The target was a DNA-directed DNA polymerase from Nostocaceae.

Target sequence: MQIANCYVQANRVRKSIGAETSFAQDLSDVGQMLQELEQITKIVEQRLDQHETRGRTLTLKVKFSDYHQITRSKTMLAPISELSTIFEIAKALFESIDLENRSIRLLGISLSNLDNAKQTQAIQLPLFQNGNIIF

Starting minibinder sequence: EEEEIEETETPLDPETEAIFRRYLALLERRGLKGITAYESDEPFPDDYAFYEGYLELLEAEEAQ

Backbone model:
């Protein structure tokens, strides 16, 4: 179970909202990699909605089976928050990486340059599962 | 449309690699999907201190 009990409490201006997934079994199938990318994108989008914010910079992180890590980012002129928009940009960043048929061990994204000047704190347990964890 | 692509490669750190390897072993042992979400001053958590603390909590939970 991972409840995103963001611990940086209340009075802080958030600079980024992100999510990442680690694979107990390294992924070598690009279709599976894209499915996982879409899953963490949904998590990020849900948190953007919760904070009523948008971001202009999307950063992708990939860690390979040898623990080499690559990040790639793209900064847009206009902020984004829609799931399909975030995923299309994340997918394009991912596809720009030459995997050289390597397996990946971790995949993550983060949206930064947020336009939110407001901060709402409502501590609710989010409704998501991590490997069948309940809440 | 402005586009800036920046690529960064992180050097291997044996201590960080060891912590992450333990985390992956725990995920496999418990049949868990290793999804985490965060809000931070940086795009991603720094230097895997995040996983050291998280791993410590998960291992303590197993012992109890």
């Amino acid at each position: 179970m991972q409840i995103a009990n963001c611990y940086v409490q209340a009075n802080r201006v958030r600079k980024s909202i992100g999510a990442e997934t680690s694979f107990a079994q390294d992924l070598s199938d690009v279709g599976q990699m894209l499915q996982e990318l879409e899953q963490i994108t949904k998590i990020v989008e849900q948190r953007l909605d919760q904070h009523e914010t948008r971001g202009r910079t999307l950063t992708l992180k990939v860690k390979f089976s040898d623990y080499h890590q690559i990040t790639r980012s793209k900064t847009m002129l206009a902020p984004i928050s829609e799931l399909s928009t975030i995923f299309e940009i994340a997918k394009a960043l991912f596809e720009s990486i030459d995997l050289e048929n390597r397996s990946i061990r971790l995949l993550g994204i983060s949206l930064s340059n947020l336009d939110n000047a407001k901060q709402t704190q409502a501590i609710q347990l989010p409704l998501f599962q991590n490997g069948n964890i309940i809440f | 449309e402005e586009e800036e692509i920046e690529e960064t490669e992180t050097p291997l750190d044996p201590e960080t690699e060891a912590i992450f390897r333990r985390y992956l072993a725990l995920l496999e042992r418990r049949g868990l999907k290793g999804i985490t979400a965060y809000e931070s001053d940086e795009p991603f958590p720094d230097d895997y201190a995040f996983y050291e603390g998280y791993l410590e909590l998960l291992e303590a939970e197993e012992a109890q």

All structures and effects on binding described here were computed predictions, not laboratory measurements.

In round 1, the binder's Glu39 was changed to Asp and Tyr48 to Phe, and predicted affinity stayed about level. The shorter acid kept the salt bridges to target Arg14 and Arg47 and the hydrogen bond to His51, which may have mattered more than the packing it lost. Neither ring at binder position 48 made a lasting contact. The starting design remained the parent, the design on which further changes were made.

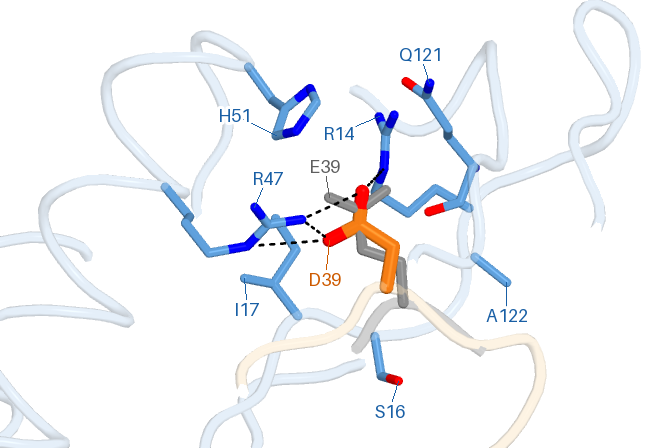
Binder Glu39 to Asp, with the old side chain gray, the new one orange, and target residues including Arg14, Arg47 and His51 blue. These views use one predicted model apiece and draw its polar contacts as dashes; the description keeps to bonds found in a majority of the models.

Round 2 changed Glu6 to Lys and Ala37 to Gln, with little expected effect on binding. Position 6 held target Ser73 through the backbone, whatever its charge. Gln37 added packing against target Ala19 and Ile43 and a hydrogen bond to Arg47, without evident benefit.

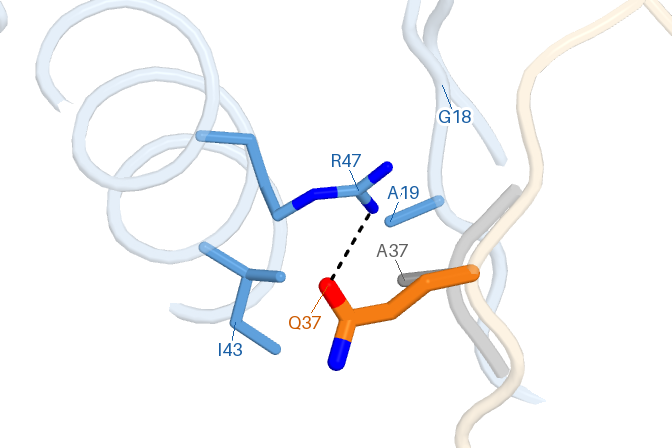
Binder Ala37 to Gln, beside target Ala19, Ile43 and Arg47.

Round 3 paired Phe20 to Trp with Lys33 to Thr, and predicted affinity fell. Phe20 had rested against target Ser22, Tyr67, Arg105 and Leu106, while Lys33 had formed a salt bridge with target Glu36 and a hydrogen bond with Gln39. The variant could not be placed reliably, so crowding by the larger ring and loss of the charge were only possible explanations.

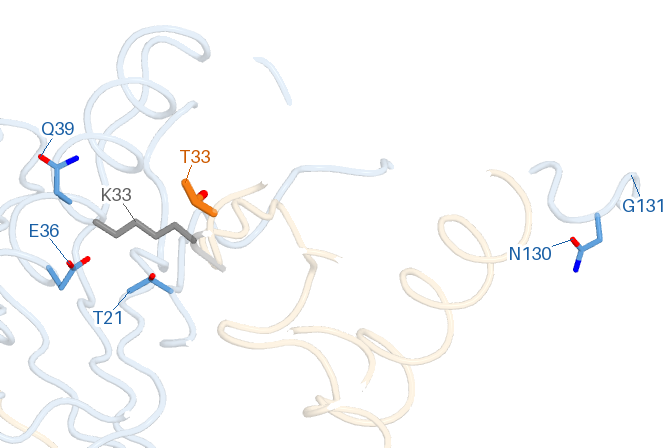
Binder Lys33 to Thr, near target Thr21, Glu36 and Gln39.

Glu6 to Thr, in round 4, left predicted affinity essentially unchanged. The backbone hydrogen bond to target Ser73 persisted, again suggesting that this strand position depended little on its side chain.

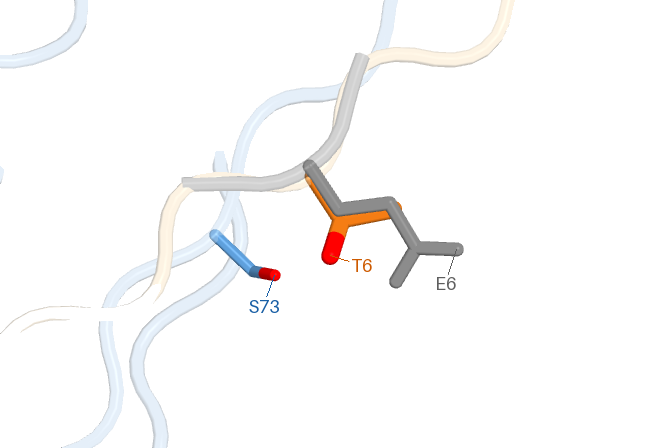
Binder Glu6 to Thr, with target Ser73.

Round 5 changed Glu9 to Gln and Arg21 to Tyr, which together were expected to hurt binding. In the parent, Glu9 had packed against and hydrogen-bonded to target His68, and Arg21 had only grazed target Tyr67. No dependable model of the new complex emerged, leaving the cause unresolved.

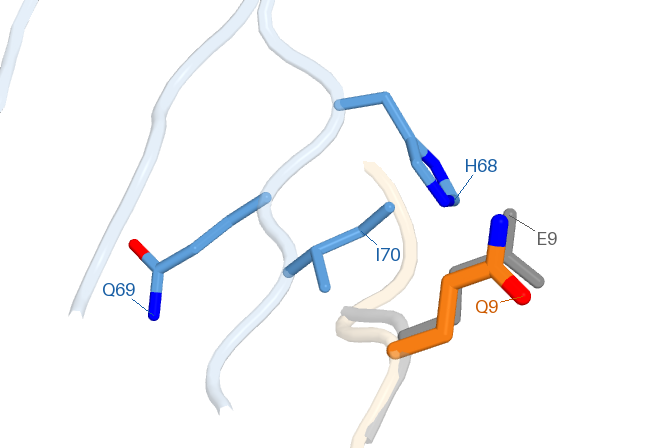
Binder Glu9 to Gln, beside target His68, Gln69 and Ile70.

In round 6, Pro45 to Val was expected neither to help nor to hurt. Neither residue at this loop position engaged the target consistently, and contacts elsewhere were both gained and lost. The starting design was still the parent.

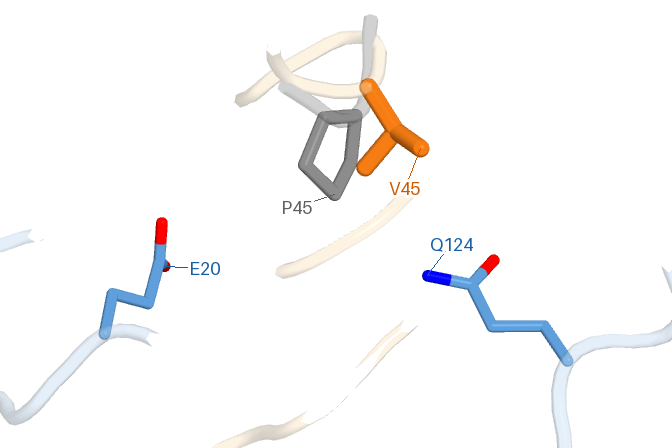
Binder Pro45 to Val, with target Glu20 and Gln124.

Round 7 combined Thr36 to Arg with Phe44 to Tyr, and predicted affinity rose. On the binder's second strand, Arg36 kept the backbone hydrogen bond to target Glu20, and its long, positive side chain added packing and a salt bridge with that acid. Tyr44 lost the hold that Phe44 had on target Thr59, Lys61 and Gly108 through Ser110. The new charge pair seemed the likelier source of the gain, though it was not tested alone. This variant became the parent.

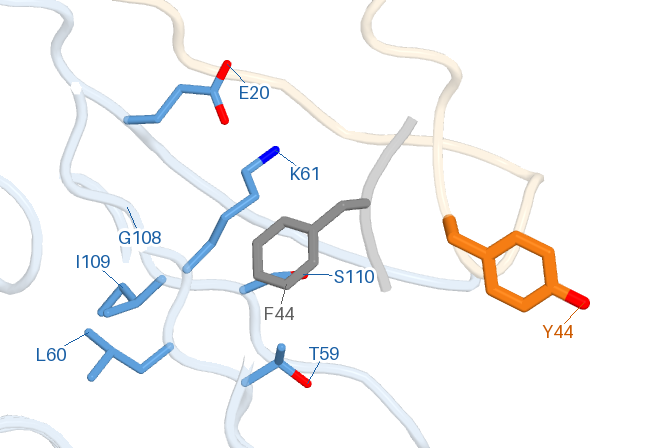
Binder Phe44 to Tyr, near target Glu20, Thr59, Lys61 and Ser110.

With Pro11 to Glu and Arg36 to Thr, the round 8 design was expected to be a weaker binder. Glu11 lay against target His68 as proline had, but Thr36 retained only the backbone bond to target Glu20. That fitted a useful role for the salt bridge, although replacing the proline could also have contributed.

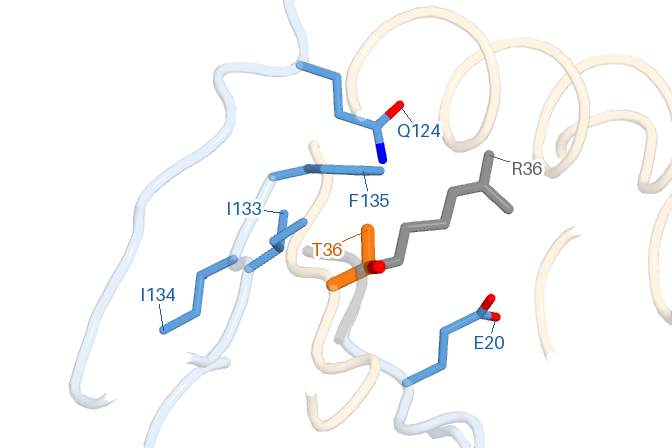
Binder Arg36 to Thr, with target Glu20, Gln124 and Phe135.

Round 9 changed Leu24 to Ser and Ala37 to Gly, a pair expected to reduce affinity. In the first helix, the small, polar serine scarcely reached target Arg105, where leucine had packed. Ala37 had touched the target only lightly, whereas Gly37 made backbone hydrogen bonds to Gln124 and Phe135 in the target's tail. Lost helix packing or a more flexible strand may have outweighed those bonds.

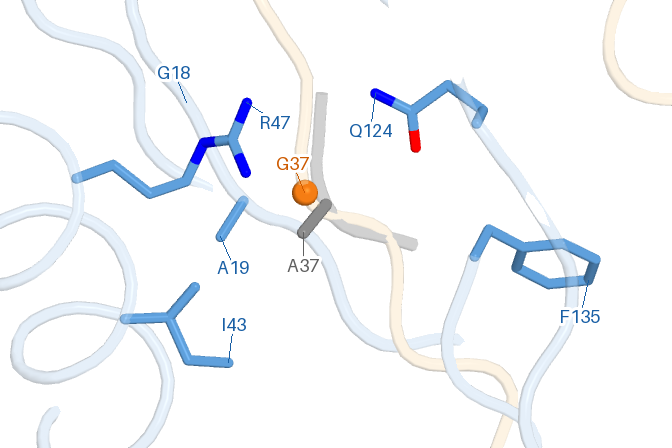
Binder Ala37 to Gly, with target Ala19, Arg47, Gln124 and Phe135.

Thr10 to Glu, in round 10, was expected to enhance affinity. Both residues made the same backbone hydrogen bond to target Gln69, so the direct contact did not explain the gain. Elsewhere, binder Thr8 gained a hydrogen bond to target Thr71, and binder Ala37 settled against target Arg47, perhaps reflecting better seating of both strands. Glu10 was carried into the new parent.

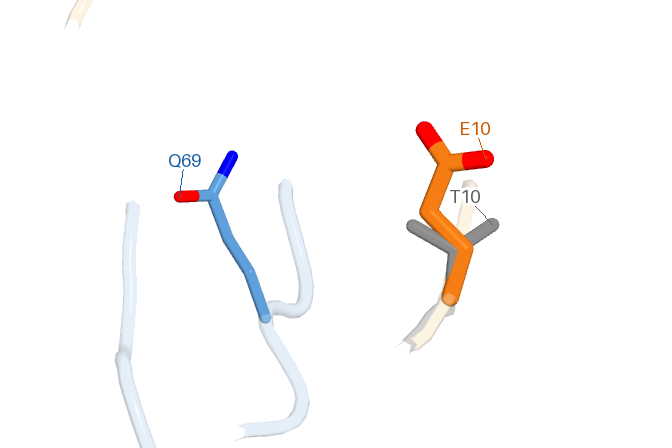
Binder Thr10 to Glu, beside target Gln69.

Round 11 brought Leu24 to Ser together with Ala37 to Arg, and predicted affinity fell sharply. Ser24 again gave up the packing on target Arg105. Arg37 reached target Ile43 but also lay against Arg47, where like charges may have repelled. Since both designs with Ser24 fared worse, the leucine plausibly mattered, but neither isolated its effect.

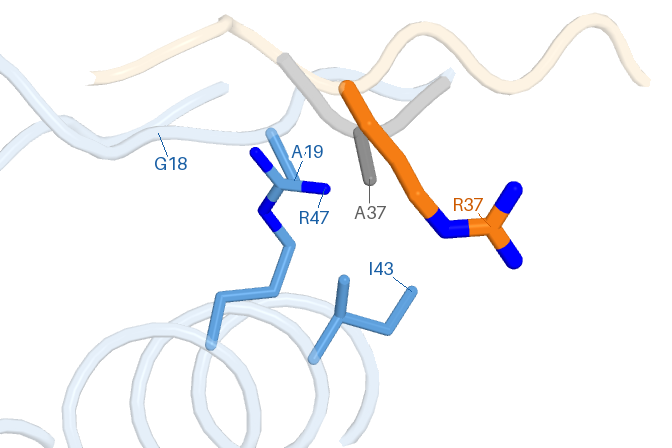
Binder Ala37 to Arg, near target Ala19, Ile43 and Arg47.

Round 12 changed Tyr38 to Phe and Tyr54 to Glu, giving what was expected to be a stronger binder. Without the hydroxyl, Phe38 traded a hydrogen bond to target Ser110 for packing on Ser110 and Ala19, while staying on Gly18. Binder Tyr44 now lay against target Lys61 and hydrogen-bonded to Glu20. Position 54 made no sustained contact either way, so a better fit of the two rings was a reasonable but unproven explanation. Both changes passed into the parent.

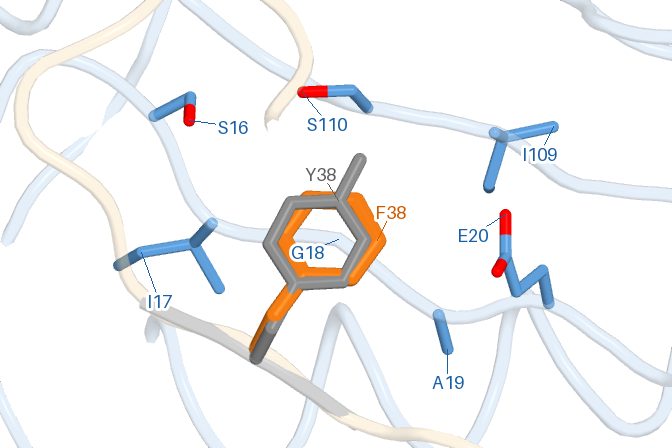
Binder Tyr38 to Phe, beside target Gly18, Ala19 and Ser110.

In round 13, Tyr44 to Phe made no appreciable difference to predicted affinity. Phenylalanine lost the hydrogen bond to target Glu20 but covered the same Thr59, Lys61, Ile109 and Ser110 surface, plus Gly108. The hydroxyl appeared dispensable, though the parent kept Tyr44.

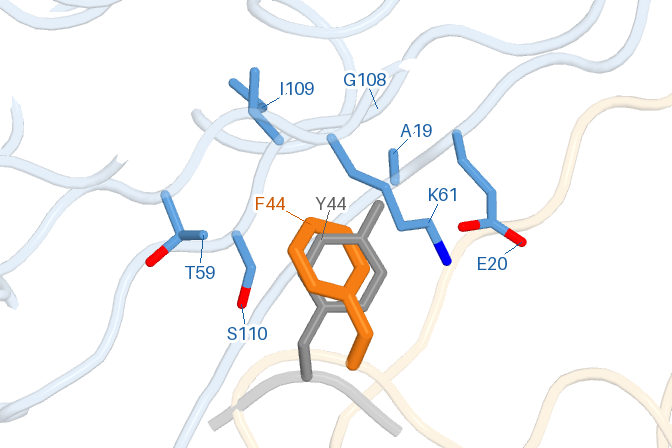
Binder Tyr44 to Phe, with target Glu20, Thr59, Lys61 and Ile109.

Round 14 changed Thr8 to His and Tyr44 to Trp, and predicted affinity held roughly steady. His8 preserved the backbone pairing with target Thr71 but lost threonine's additional hydrogen bond. Trp44 bonded to target Glu20 and covered much the same patch as tyrosine, suggesting room for different aromatic rings. Neither change was kept.

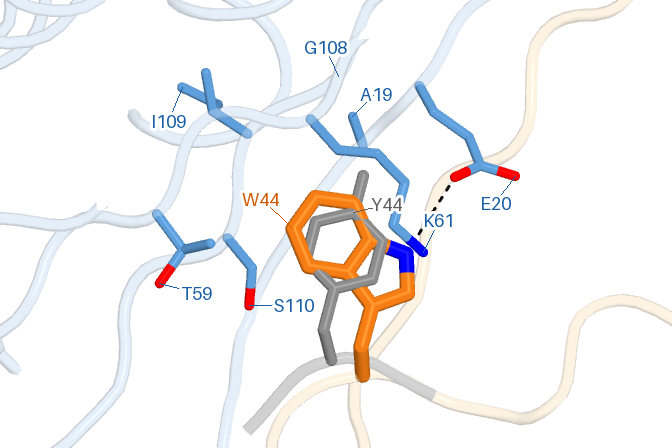
Binder Tyr44 to Trp, near target Glu20, Thr59, Lys61 and Gly108.

Phe38 to Thr and Pro43 to Asp, in round 15, were expected to reduce affinity greatly. Thr38 kept the backbone bond to target Gly18 and reached Glu20 and Arg47, but the ring's packing on Gly18, Ala19 and Ser110 was gone. Asp43 lost proline's backbone bond to target Ser110 and merely brushed Arg12. Removing the flat ring, loosening the loop, or both could have been responsible.

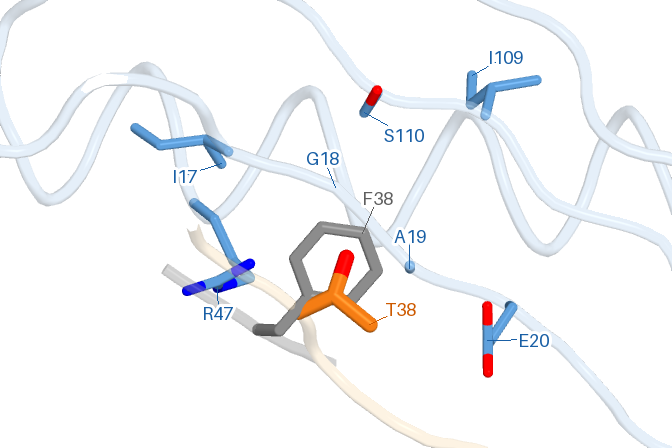
Binder Phe38 to Thr, with target Gly18, Glu20, Arg47 and Ser110.

Round 16 changed Gly34 to Tyr, which was expected to hurt binding. The backbone hydrogen bond to target Ser22 survived, but the ring added no contact, and binder Tyr23 lost its packing on that serine. Neighboring binder residues picked up new contacts, hinting that the entry to the second strand had rearranged without glycine's small size and backbone freedom.

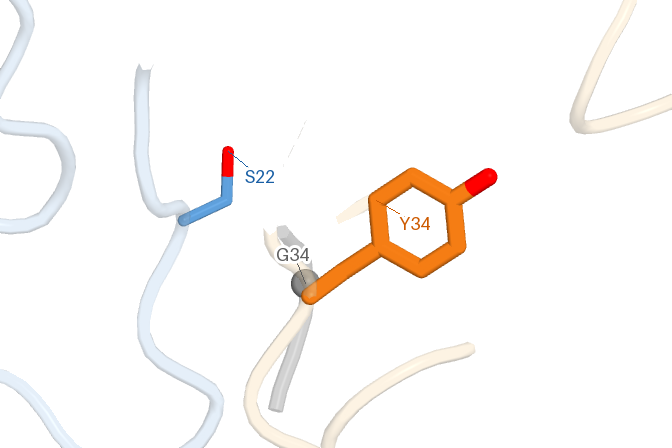
Binder Gly34 to Tyr, beside target Ser22.

In round 17, Glu17 to Pro came with Lys33 to Arg, and predicted affinity dropped steeply. Pro17 still touched target Tyr67. Arg33 kept the salt bridge to target Glu36, exchanging packing on Thr21 for a hydrogen bond to Gln39. However, binder Glu9, Pro11 and Leu12 lost their contacts with target Arg102, His68 and Lys63, respectively. Proline lacks a backbone amide hydrogen and may have disturbed the first helix and the preceding stretch, although its effect was not separated from that of Arg33.

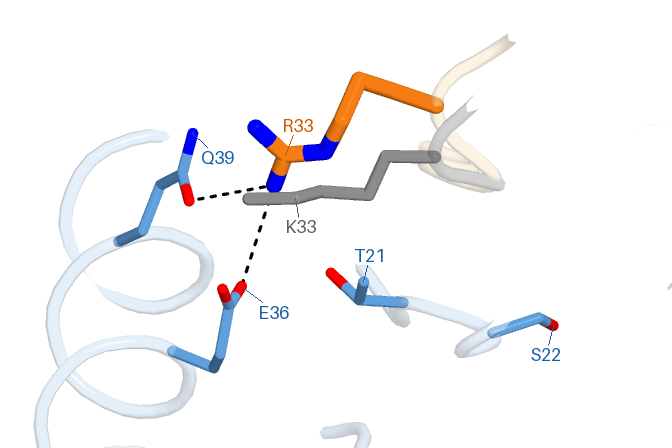
Binder Lys33 to Arg, near target Thr21, Glu36 and Gln39.

The best design overall came from round 12 and was expected to be a much stronger binder than the start. It carried Thr10 to Glu, Thr36 to Arg, Tyr38 to Phe, Phe44 to Tyr and Tyr54 to Glu.

Final sequence: EEEEIEETEEPLDPETEAIFRRYLALLERRGLKGIRAFESDEPYPDDYAFYEGELELLEAEEAQ

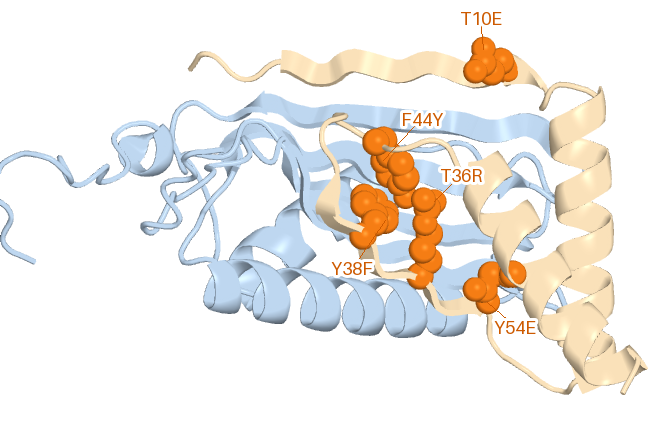
The final complex, with the target pale blue, the binder pale orange, and side chains that differ from the start as orange spheres.

The predictions favored a binder with two strands paired to the target's backbone, one along Gln69 to Thr75 and the other along Lys15 to Ser22. On the binder's first strand, they preferred Glu to Thr at position 10 and tolerated varied side chains at 6. On the second, they favored glycine at 34 and, judging from paired changes, arginine at 36 facing target Glu20 and a nonpolar ring at 38 over target Gly18 and Ala19. Alanine sufficed at binder position 37, either acid at 39 suited target Arg14 and Arg47, and Phe, Tyr or Trp at 44 covered the surface around target Thr59 and Lys61.

The clearest thing to avoid in the binder was a bulky ring at 34. The largest predicted losses came with Ser24 plus Arg37, Thr38 plus Asp43, and Pro17 plus Arg33. Those pairs argued, by inference, against shrinking the hydrophobic side chains at 24 and 38, placing a positive charge beside target Arg47, or putting proline at 17 in the first helix.